Engineer: The target is D-dopachrome decarboxylase from Neopterygii.

Target sequence: MPFINIETNLPASKFPEDFLKRLCSTLAAALGKPEDRMNLVVKPDLPMFFAGSSSPCVLMTVSAIGVTDTAEKNKQHSAKIFQFLQGEFGLSDDRILVLFYPLEPSQIGKKGTVMSFL

Starting minibinder sequence: SDYAKEMNIDSKLYEELLKEVKNTDNKEIKRMFNGFMKVAAIIYEDLKEDDKKEFVKKLEKILRELLEMLKKGLTEDDFEYIMEEMRKLIDEFL

In silico complex, binder last:
């Protein structure tokens, strides 16, 4: 159940459905998770100060169970994510930041309950 | 609810397991089992058909292990083992 959130001052026109599909495929492969378990949200056109600048930037949050819980794993993910975002938008690496969070089933609400069994 | 029909679980396995869970005095085992089956049903509903078959195979393996542990008298080590196997299944398919 990976959750991918993009917050950006880039315009909504940069995020058509085919971009969402490419993002989904890239993150699913990077995380070793099926594409149909990916949850993506893009929040474009935001007012942002990123490292003291309003120049074009992307903040990505990646939250998943069992695959975002160590530096070694996240380093591999970060490399693939930066390559993807720079290829899509031409941003320099100082205009991209990725936050990784480990998730537990107890933190996931689904069907009016949590996904932990105790 | 009848999780065996909902998820195509081997009905003989599930009926035997229900009897053993009902017969135990250990409330923690009952709560663990009921919680796990509820979560498994939520996961199953969202899976594609090929993934459903693989999920049910792994689920049935866990249920067979739990049944055998209950028949022999489930120890604390058994409980920790089965809890870990249940968590691994959730982590893989959720």
């Amino acid at each position: 159940m990976p959750f991918i959130n993009i917050e950006t001052n880039l315009p909504a026109s940069k995020f058509p459905e085919d971009f969402l599909k490419r993002l989904c495929s890239t993150l699913a492969a990077a995380l070793g998770k099926p594409e149909d378990r990916m949850n993506l949200v893009v929040k474009p056109d935001l007012p942002m100060f990123f490292a003291g600048s309003s120049s074009p930037c992307v903040l990505m949050t990646v939250s998943a169970i069992g695959v975002t819980d160590t530096a070694e794993k996240n380093k591999q993910h970060s490399a693939k994510i930066f390559q993807f975002l720079q290829g899509e938008f031409g941003l320099s690496d100082d205009r991209i930041l990725v936050l990784f969070y480990p998730l537990e089933p107890s933190q996931i609400g689904k069907k009016g309950t949590v996904m932990s069994f105790l | 609810s009848d999780y065996a029909k909902e998820m195509n679980i081997d009905s003989k396995l599930y009926e035997e397991l229900l009897k053993e869970v009902k017969n135990t005095d250990n409330k923690e085992i009952k709560r663990m089992f009921n919680g796990f089956m509820k979560v498994a049903a939520i996961i199953y509903e969202d899976l594609k058909e090929d993934d459903k078959k693989e999920f049910v195979k792994k689920l049935e393996k866990i249920l067979r292990e739990l049944l055998e542990m209950l028949k022999k008298g489930l120890t604390e080590d058994d409980f920790e083992y089965i809890m870990e196997e249940m968590r691994k299944l959730i982590d893989e398919f959720l």

Analyst: All structures and binding effects here are computed, not measured.

Engineer: Would the binder mutations Met86Gln and Arg87Val together be worth keeping?

Analyst: No, predicted binding declines. Both new residues touch the target's Phe117, but Arg87's salt bridge to target Glu104 and its contact with Pro105 disappear. That loss, or a polar glutamine beside an aromatic ring, could be responsible. The starting design remains the parent sequence.

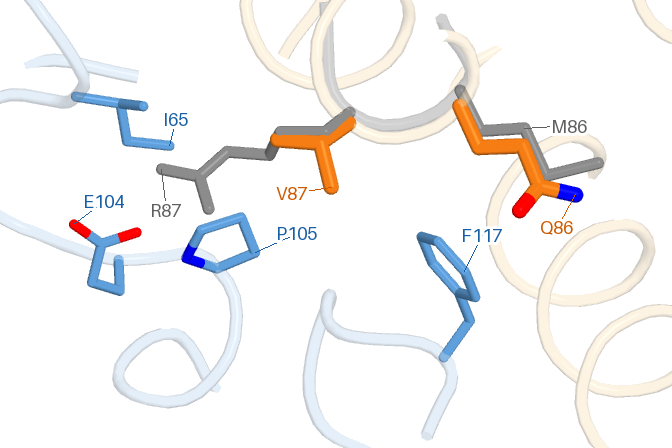
Met86Gln and Arg87Val near target Glu104, Pro105 and Phe117, with old side chains gray, new ones orange and target residues blue. Each close-up shows one of several predicted models, with close polar atoms joined by dashes; the text goes by what most predictions agree on, which may be fewer bonds.

Engineer: Does Leu94Val tend to improve or spoil binding?

Analyst: It is predicted to spoil it. The binder's last residue, Leu94, shares a backbone hydrogen bond with target Met1 and nestles against Met1, Ile65 and Met115. Valine keeps the bond but loses Met115, probably because it is too short.

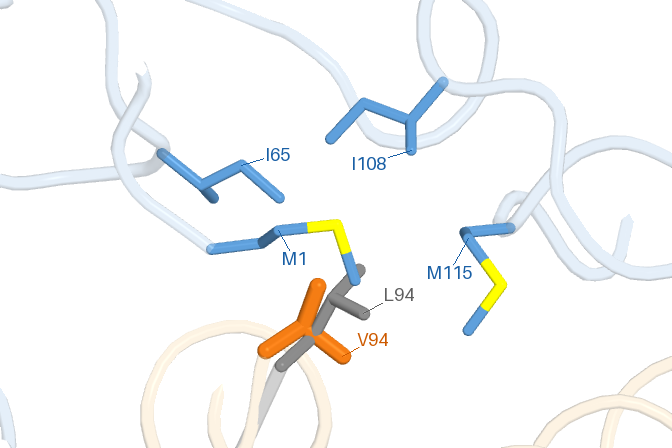
Leu94Val with target Met1, Ile65 and Met115.

Engineer: Would Leu94Asp tighten or loosen the grip on the target?

Analyst: Loosen it greatly, by prediction, leaving no reliable bound arrangement. A carboxylate is presumably a poor substitute for leucine among those greasy target side chains.

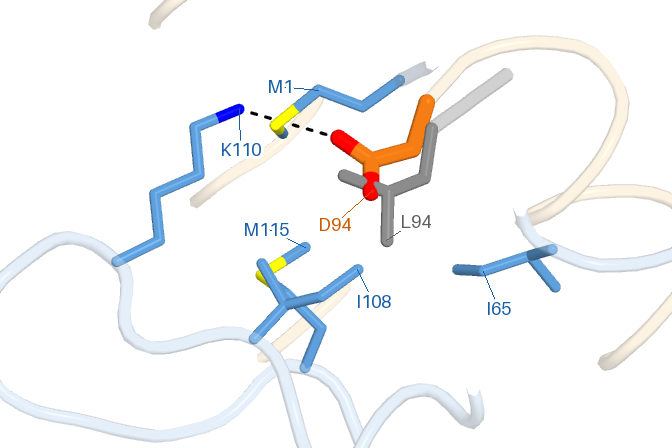
Leu94Asp with target Met1, Ile65 and Met115.

Engineer: Is Asp91Glu with Phe93Thr expected to enhance or reduce affinity?

Analyst: Expected to do neither, so the parent sequence stays. Both positions keep their backbone hydrogen bonds, to target Lys33 and Arg37 respectively. Glu91 reaches target Pro105 but also nears the like-charged Glu104, which loses its bridge to binder Arg87. Gains and losses may cancel.

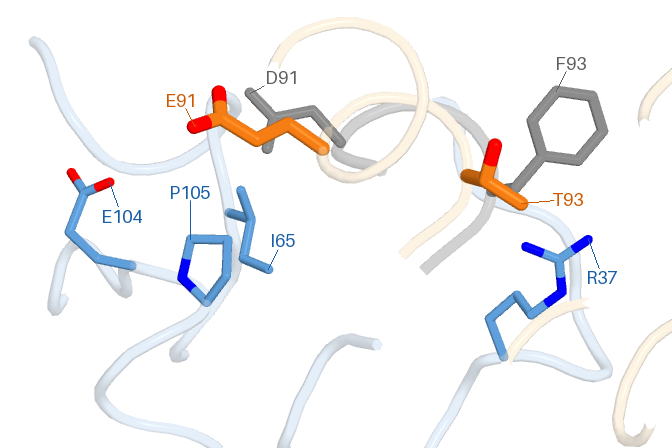
Asp91Glu and Phe93Thr with target Arg37, Glu104 and Pro105.

Engineer: Would Phe93Leu alone be worth adopting?

Analyst: No, modelled binding declines. The backbone still bonds to target Arg37, but salt bridges vanish elsewhere, from binder Lys48, Asp51 and Arg87 to target Asp36, Arg37 and Glu104 respectively. The effect seems indirect, and new contacts at binder Leu94 apparently cannot compensate.

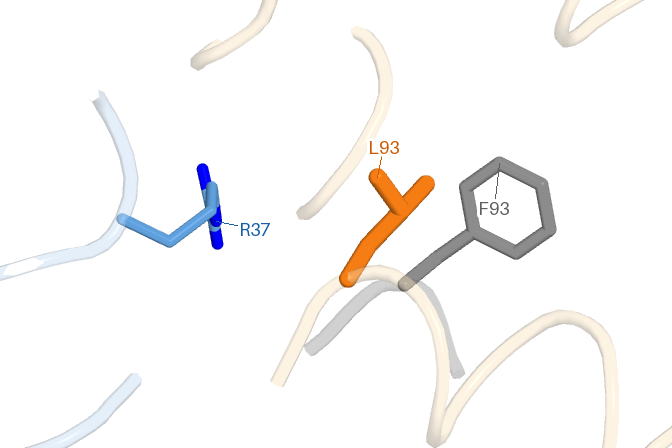
Phe93Leu beside target Arg37.

Engineer: Does Met86Trp with Leu94Gln improve or spoil binding?

Analyst: The pair is predicted to spoil it badly, with no trustworthy complex. Tryptophan may crowd target Phe117, where methionine sat, and glutamine brings a polar group to leucine's hydrophobic site. Their effects cannot be separated.

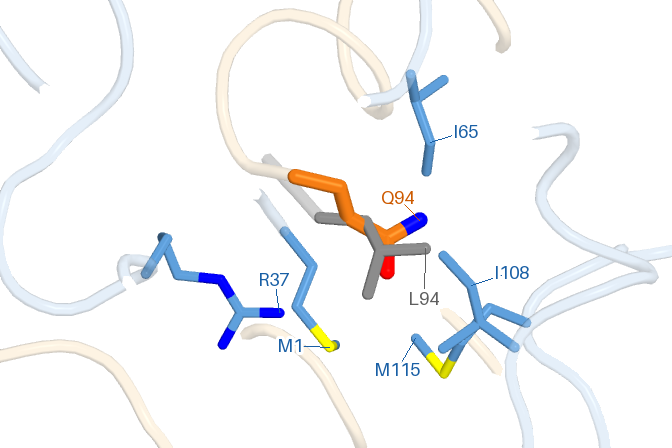
Leu94Gln with target Met1, Ile65 and Met115.

Engineer: Would Met32Ile tighten or loosen the grip?

Analyst: Neither, the predictions suggest, and it is not kept. Isoleucine lies against the target's Phe117 and Leu118 just as methionine does, so either hydrophobic shape seems adequate on this part of the binder's third helix.

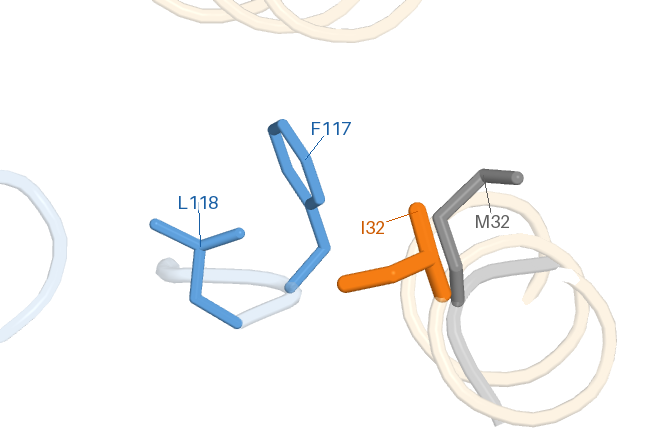
Met32Ile with target Phe117 and Leu118.

Engineer: Is Ile43Val with Leu47Tyr expected to enhance or reduce affinity?

Analyst: Expected to reduce it. The shorter Val43 all but loses target Met115. Tyr47 leans on and hydrogen-bonds to target Arg37, which leucine only grazed, but the bridges from binder Asp51 to Arg37 and binder Lys48 to target Asp36 break. Either mutation could be costly.

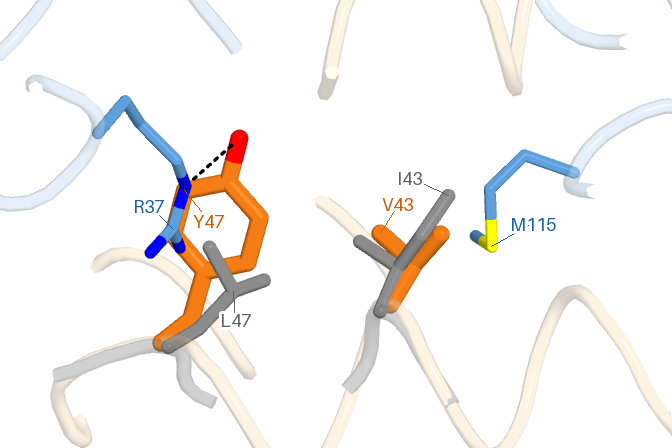
Ile43Val and Leu47Tyr with target Met115 and Arg37.

Engineer: Would Asp46Ser be worth keeping?

Analyst: No, predicted binding falls sharply, and the binder finds no convincing placement. Asp46 forms a salt bridge with the target's Lys110. A short, neutral serine cannot replace that, which suggests the charge pair is an anchor.

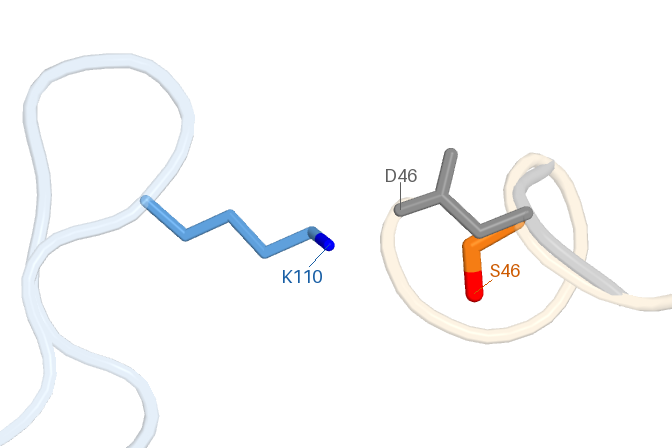
Asp46Ser laid onto the parent sequence's pose, beside target Lys110.

Engineer: Does Ile90Val improve or spoil binding?

Analyst: It seems to do neither in the predictions, so isoleucine stays. Valine holds target Phe117 but gives up Pro105, and binder Met32 slips off Phe117. Modest trimming appears tolerable at this spot on the fifth helix.

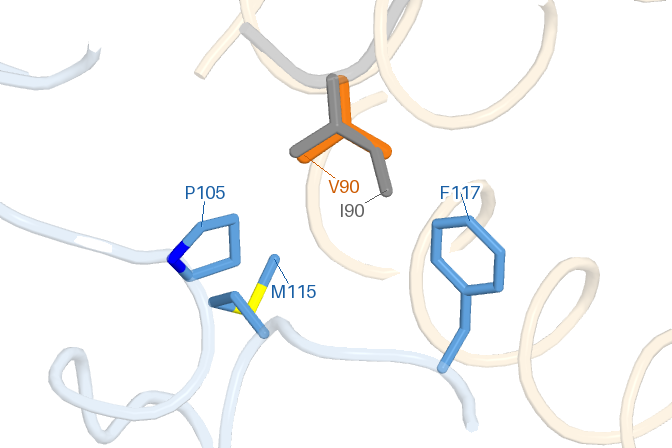
Ile90Val with target Pro105 and Phe117.

Engineer: Would Leu47Lys tighten or loosen the grip?

Analyst: It is predicted to loosen it severely, with no dependable binding mode. This loop leucine hardly meets the target's Arg37, so lost contact explains little. Lysine may be repelled by the arginine, or may unsettle the binder's loop.

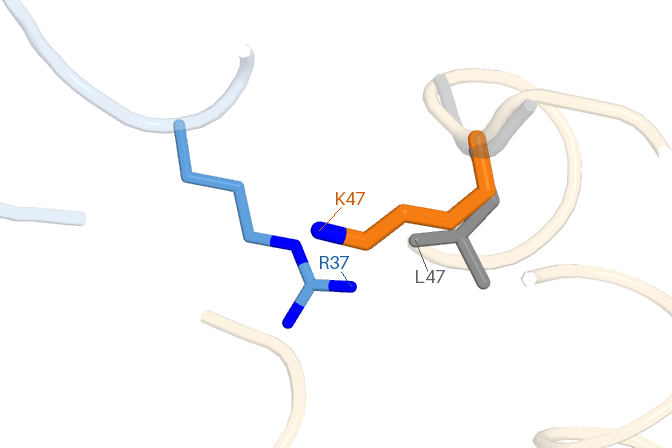
Leu47Lys laid onto the parent sequence's pose, beside target Arg37.

Engineer: Is Met83Lys expected to enhance or reduce affinity?

Analyst: Expected to enhance it, and this design becomes the parent sequence. Methionine on the fifth helix touches target Phe117 and Leu118, while lysine keeps only Leu118. The contacts do not explain the gain. Leu118 ends the target chain, so attraction to its terminal carboxylate is conceivable, but no such bridge appears.

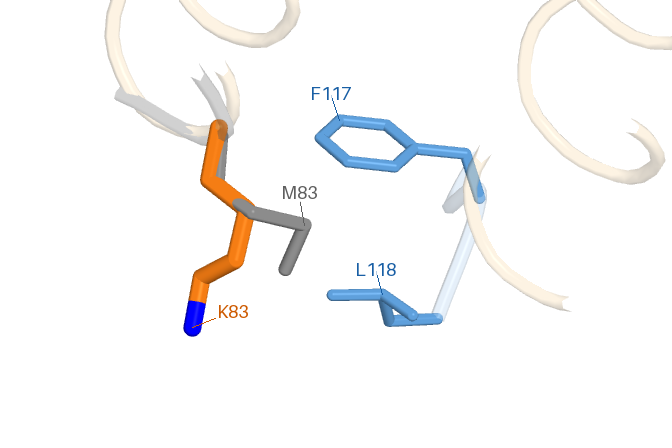
Met83Lys with target Phe117 and Leu118.

Engineer: Would Phe36Leu with Asp51His be worth adding?

Analyst: No, computed binding declines steeply. Leu36 scarcely reaches target Phe117, which the binder's phenylalanine rested against. His51 touches target Pro34 and hydrogen-bonds to Asp36, removing a like-charge pairing, but forfeits the salt bridge to Arg37. Binder Lys48 also loses its bridge. Neither mutation can be blamed alone.

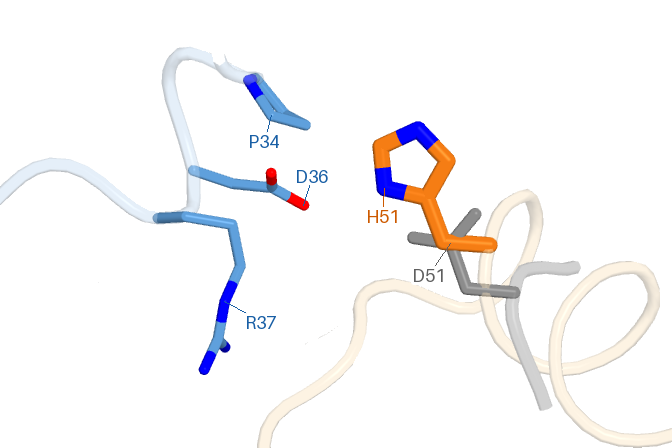
Asp51His with target Pro34, Asp36 and Arg37.

Engineer: Does Lys48Ser improve or spoil binding?

Analyst: Neither, as modelled, and it is not carried forward. The loop lysine's bridge to target Asp36 goes, and serine makes no lasting contact. That bridge therefore looks dispensable, and its loss probably does not explain the earlier declines.

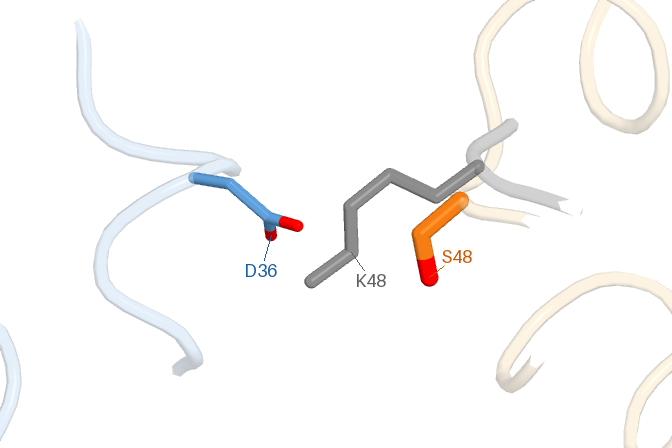
Lys48Ser beside target Asp36.

Engineer: Would Phe93Tyr tighten or loosen the grip?

Analyst: Loosen it, by prediction. Tyrosine keeps the backbone bond to target Arg37 and also lies against that residue, but binder Asp51 loses its bridge to it. That bridge also breaks with leucine here and survives in the threonine design, so preserving it may be what matters.

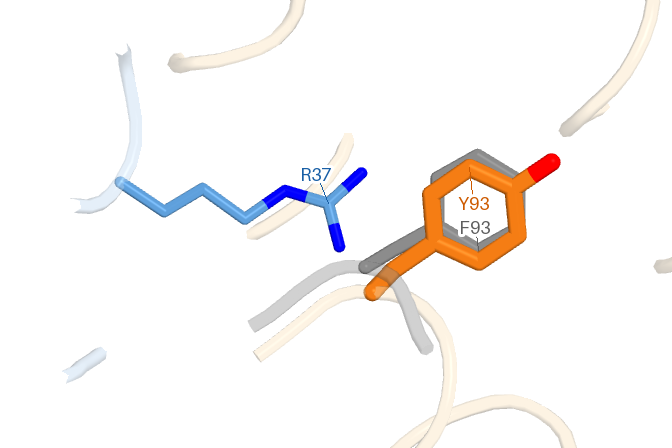
Phe93Tyr beside target Arg37.

Engineer: Is Val39Phe expected to enhance or reduce affinity?

Analyst: Expected to reduce it greatly, with no credible docked structure. Val39 sits on the third helix against the target's Met115, and a bulky ring probably cannot fit in that space.

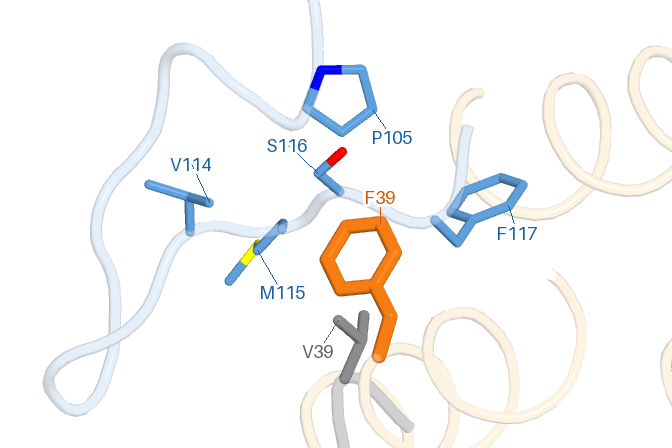
Val39Phe with target Met115 and Phe117.

Engineer: Would Phe36Tyr be worth keeping?

Analyst: No, predicted binding drops heavily. The ring still meets target Phe117, but binder Met32 loses both Phe117 and Leu118. The added hydroxyl may disturb a snug hydrophobic cluster, although contact loss alone hardly explains so large a drop.

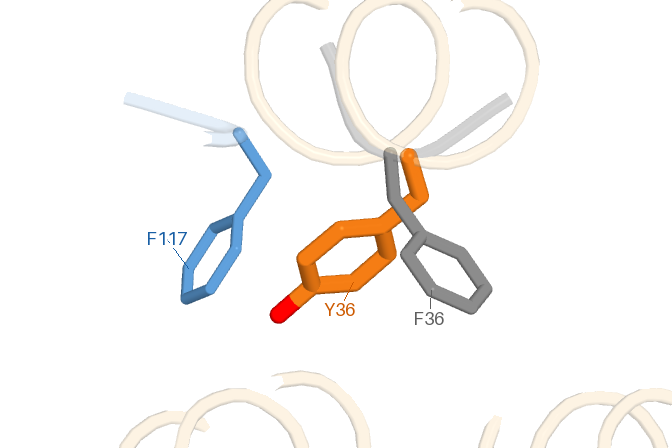
Phe36Tyr beside target Phe117.

Engineer: Does Gly35Arg with Asp91Glu improve or spoil binding?

Analyst: The pair is predicted to improve it, and both are kept. Gly35 only brushes target Phe117, whereas arginine lies along it and hydrogen-bonds to Thr113 and the backbone of Val114 and Ser116. Glu91 keeps target Ile65 and gains a backbone bond to Lys33, while binder Arg87 trades Glu104 and Pro105 for Phe117. Arginine's new bonds are a plausible cause, but neither mutation appears alone.

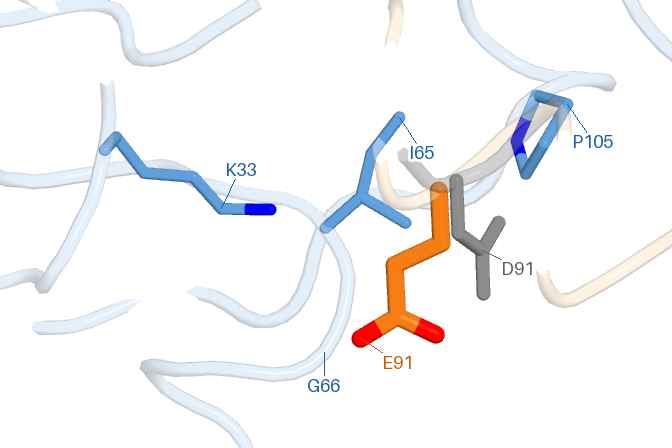
Asp91Glu with target Lys33, Ile65 and Pro105.

Engineer: Which design is best overall?

Analyst: The one carrying Gly35Arg, Met83Lys and Asp91Glu, which is predicted to bind far better than the start.

Final sequence: SDYAKEMNIDSKLYEELLKEVKNTDNKEIKRMFNRFMKVAAIIYEDLKEDDKKEFVKKLEKILRELLEMLKKGLTEDDFEYIKEEMRKLIEEFL

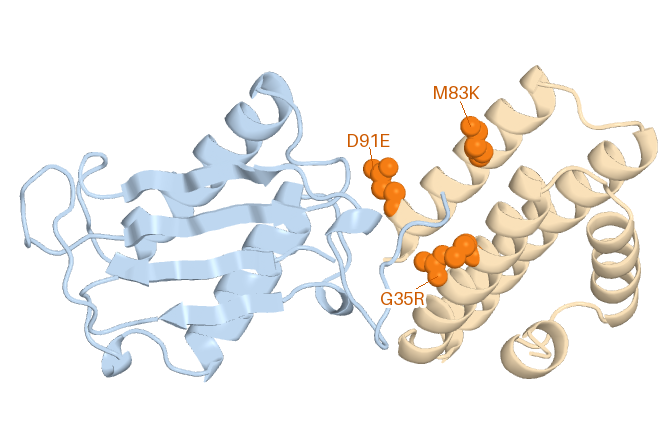
The final complex, with the target pale blue, the binder pale orange and side chains that differ from the start as orange spheres.

Engineer: What does this target want from a binder?

Analyst: The predictions favor hydrophobic cover for the target's Met115, Phe117 and Leu118. On the binder, that means phenylalanine at 36, a compact valine at 39, Ile42, Ile43 and Met86, and a leucine at 94 long enough to span target Met1, Ile65 and Met115. Position 32 accepts methionine or isoleucine, and 90 accepts isoleucine or valine.

Around that core, they favor binder Asp46 paired with target Lys110, and probably binder Asp51 with target Arg37, while binder Lys48 looks optional. They also favor lysine at 83, and arginine at 35 reaching the target's backbone, in company with glutamate at 91.

They disfavor a large ring at 39, a hydroxyl on the ring at 36, lysine at 47, a shorter or charged residue at 94, and leucine or tyrosine at 93.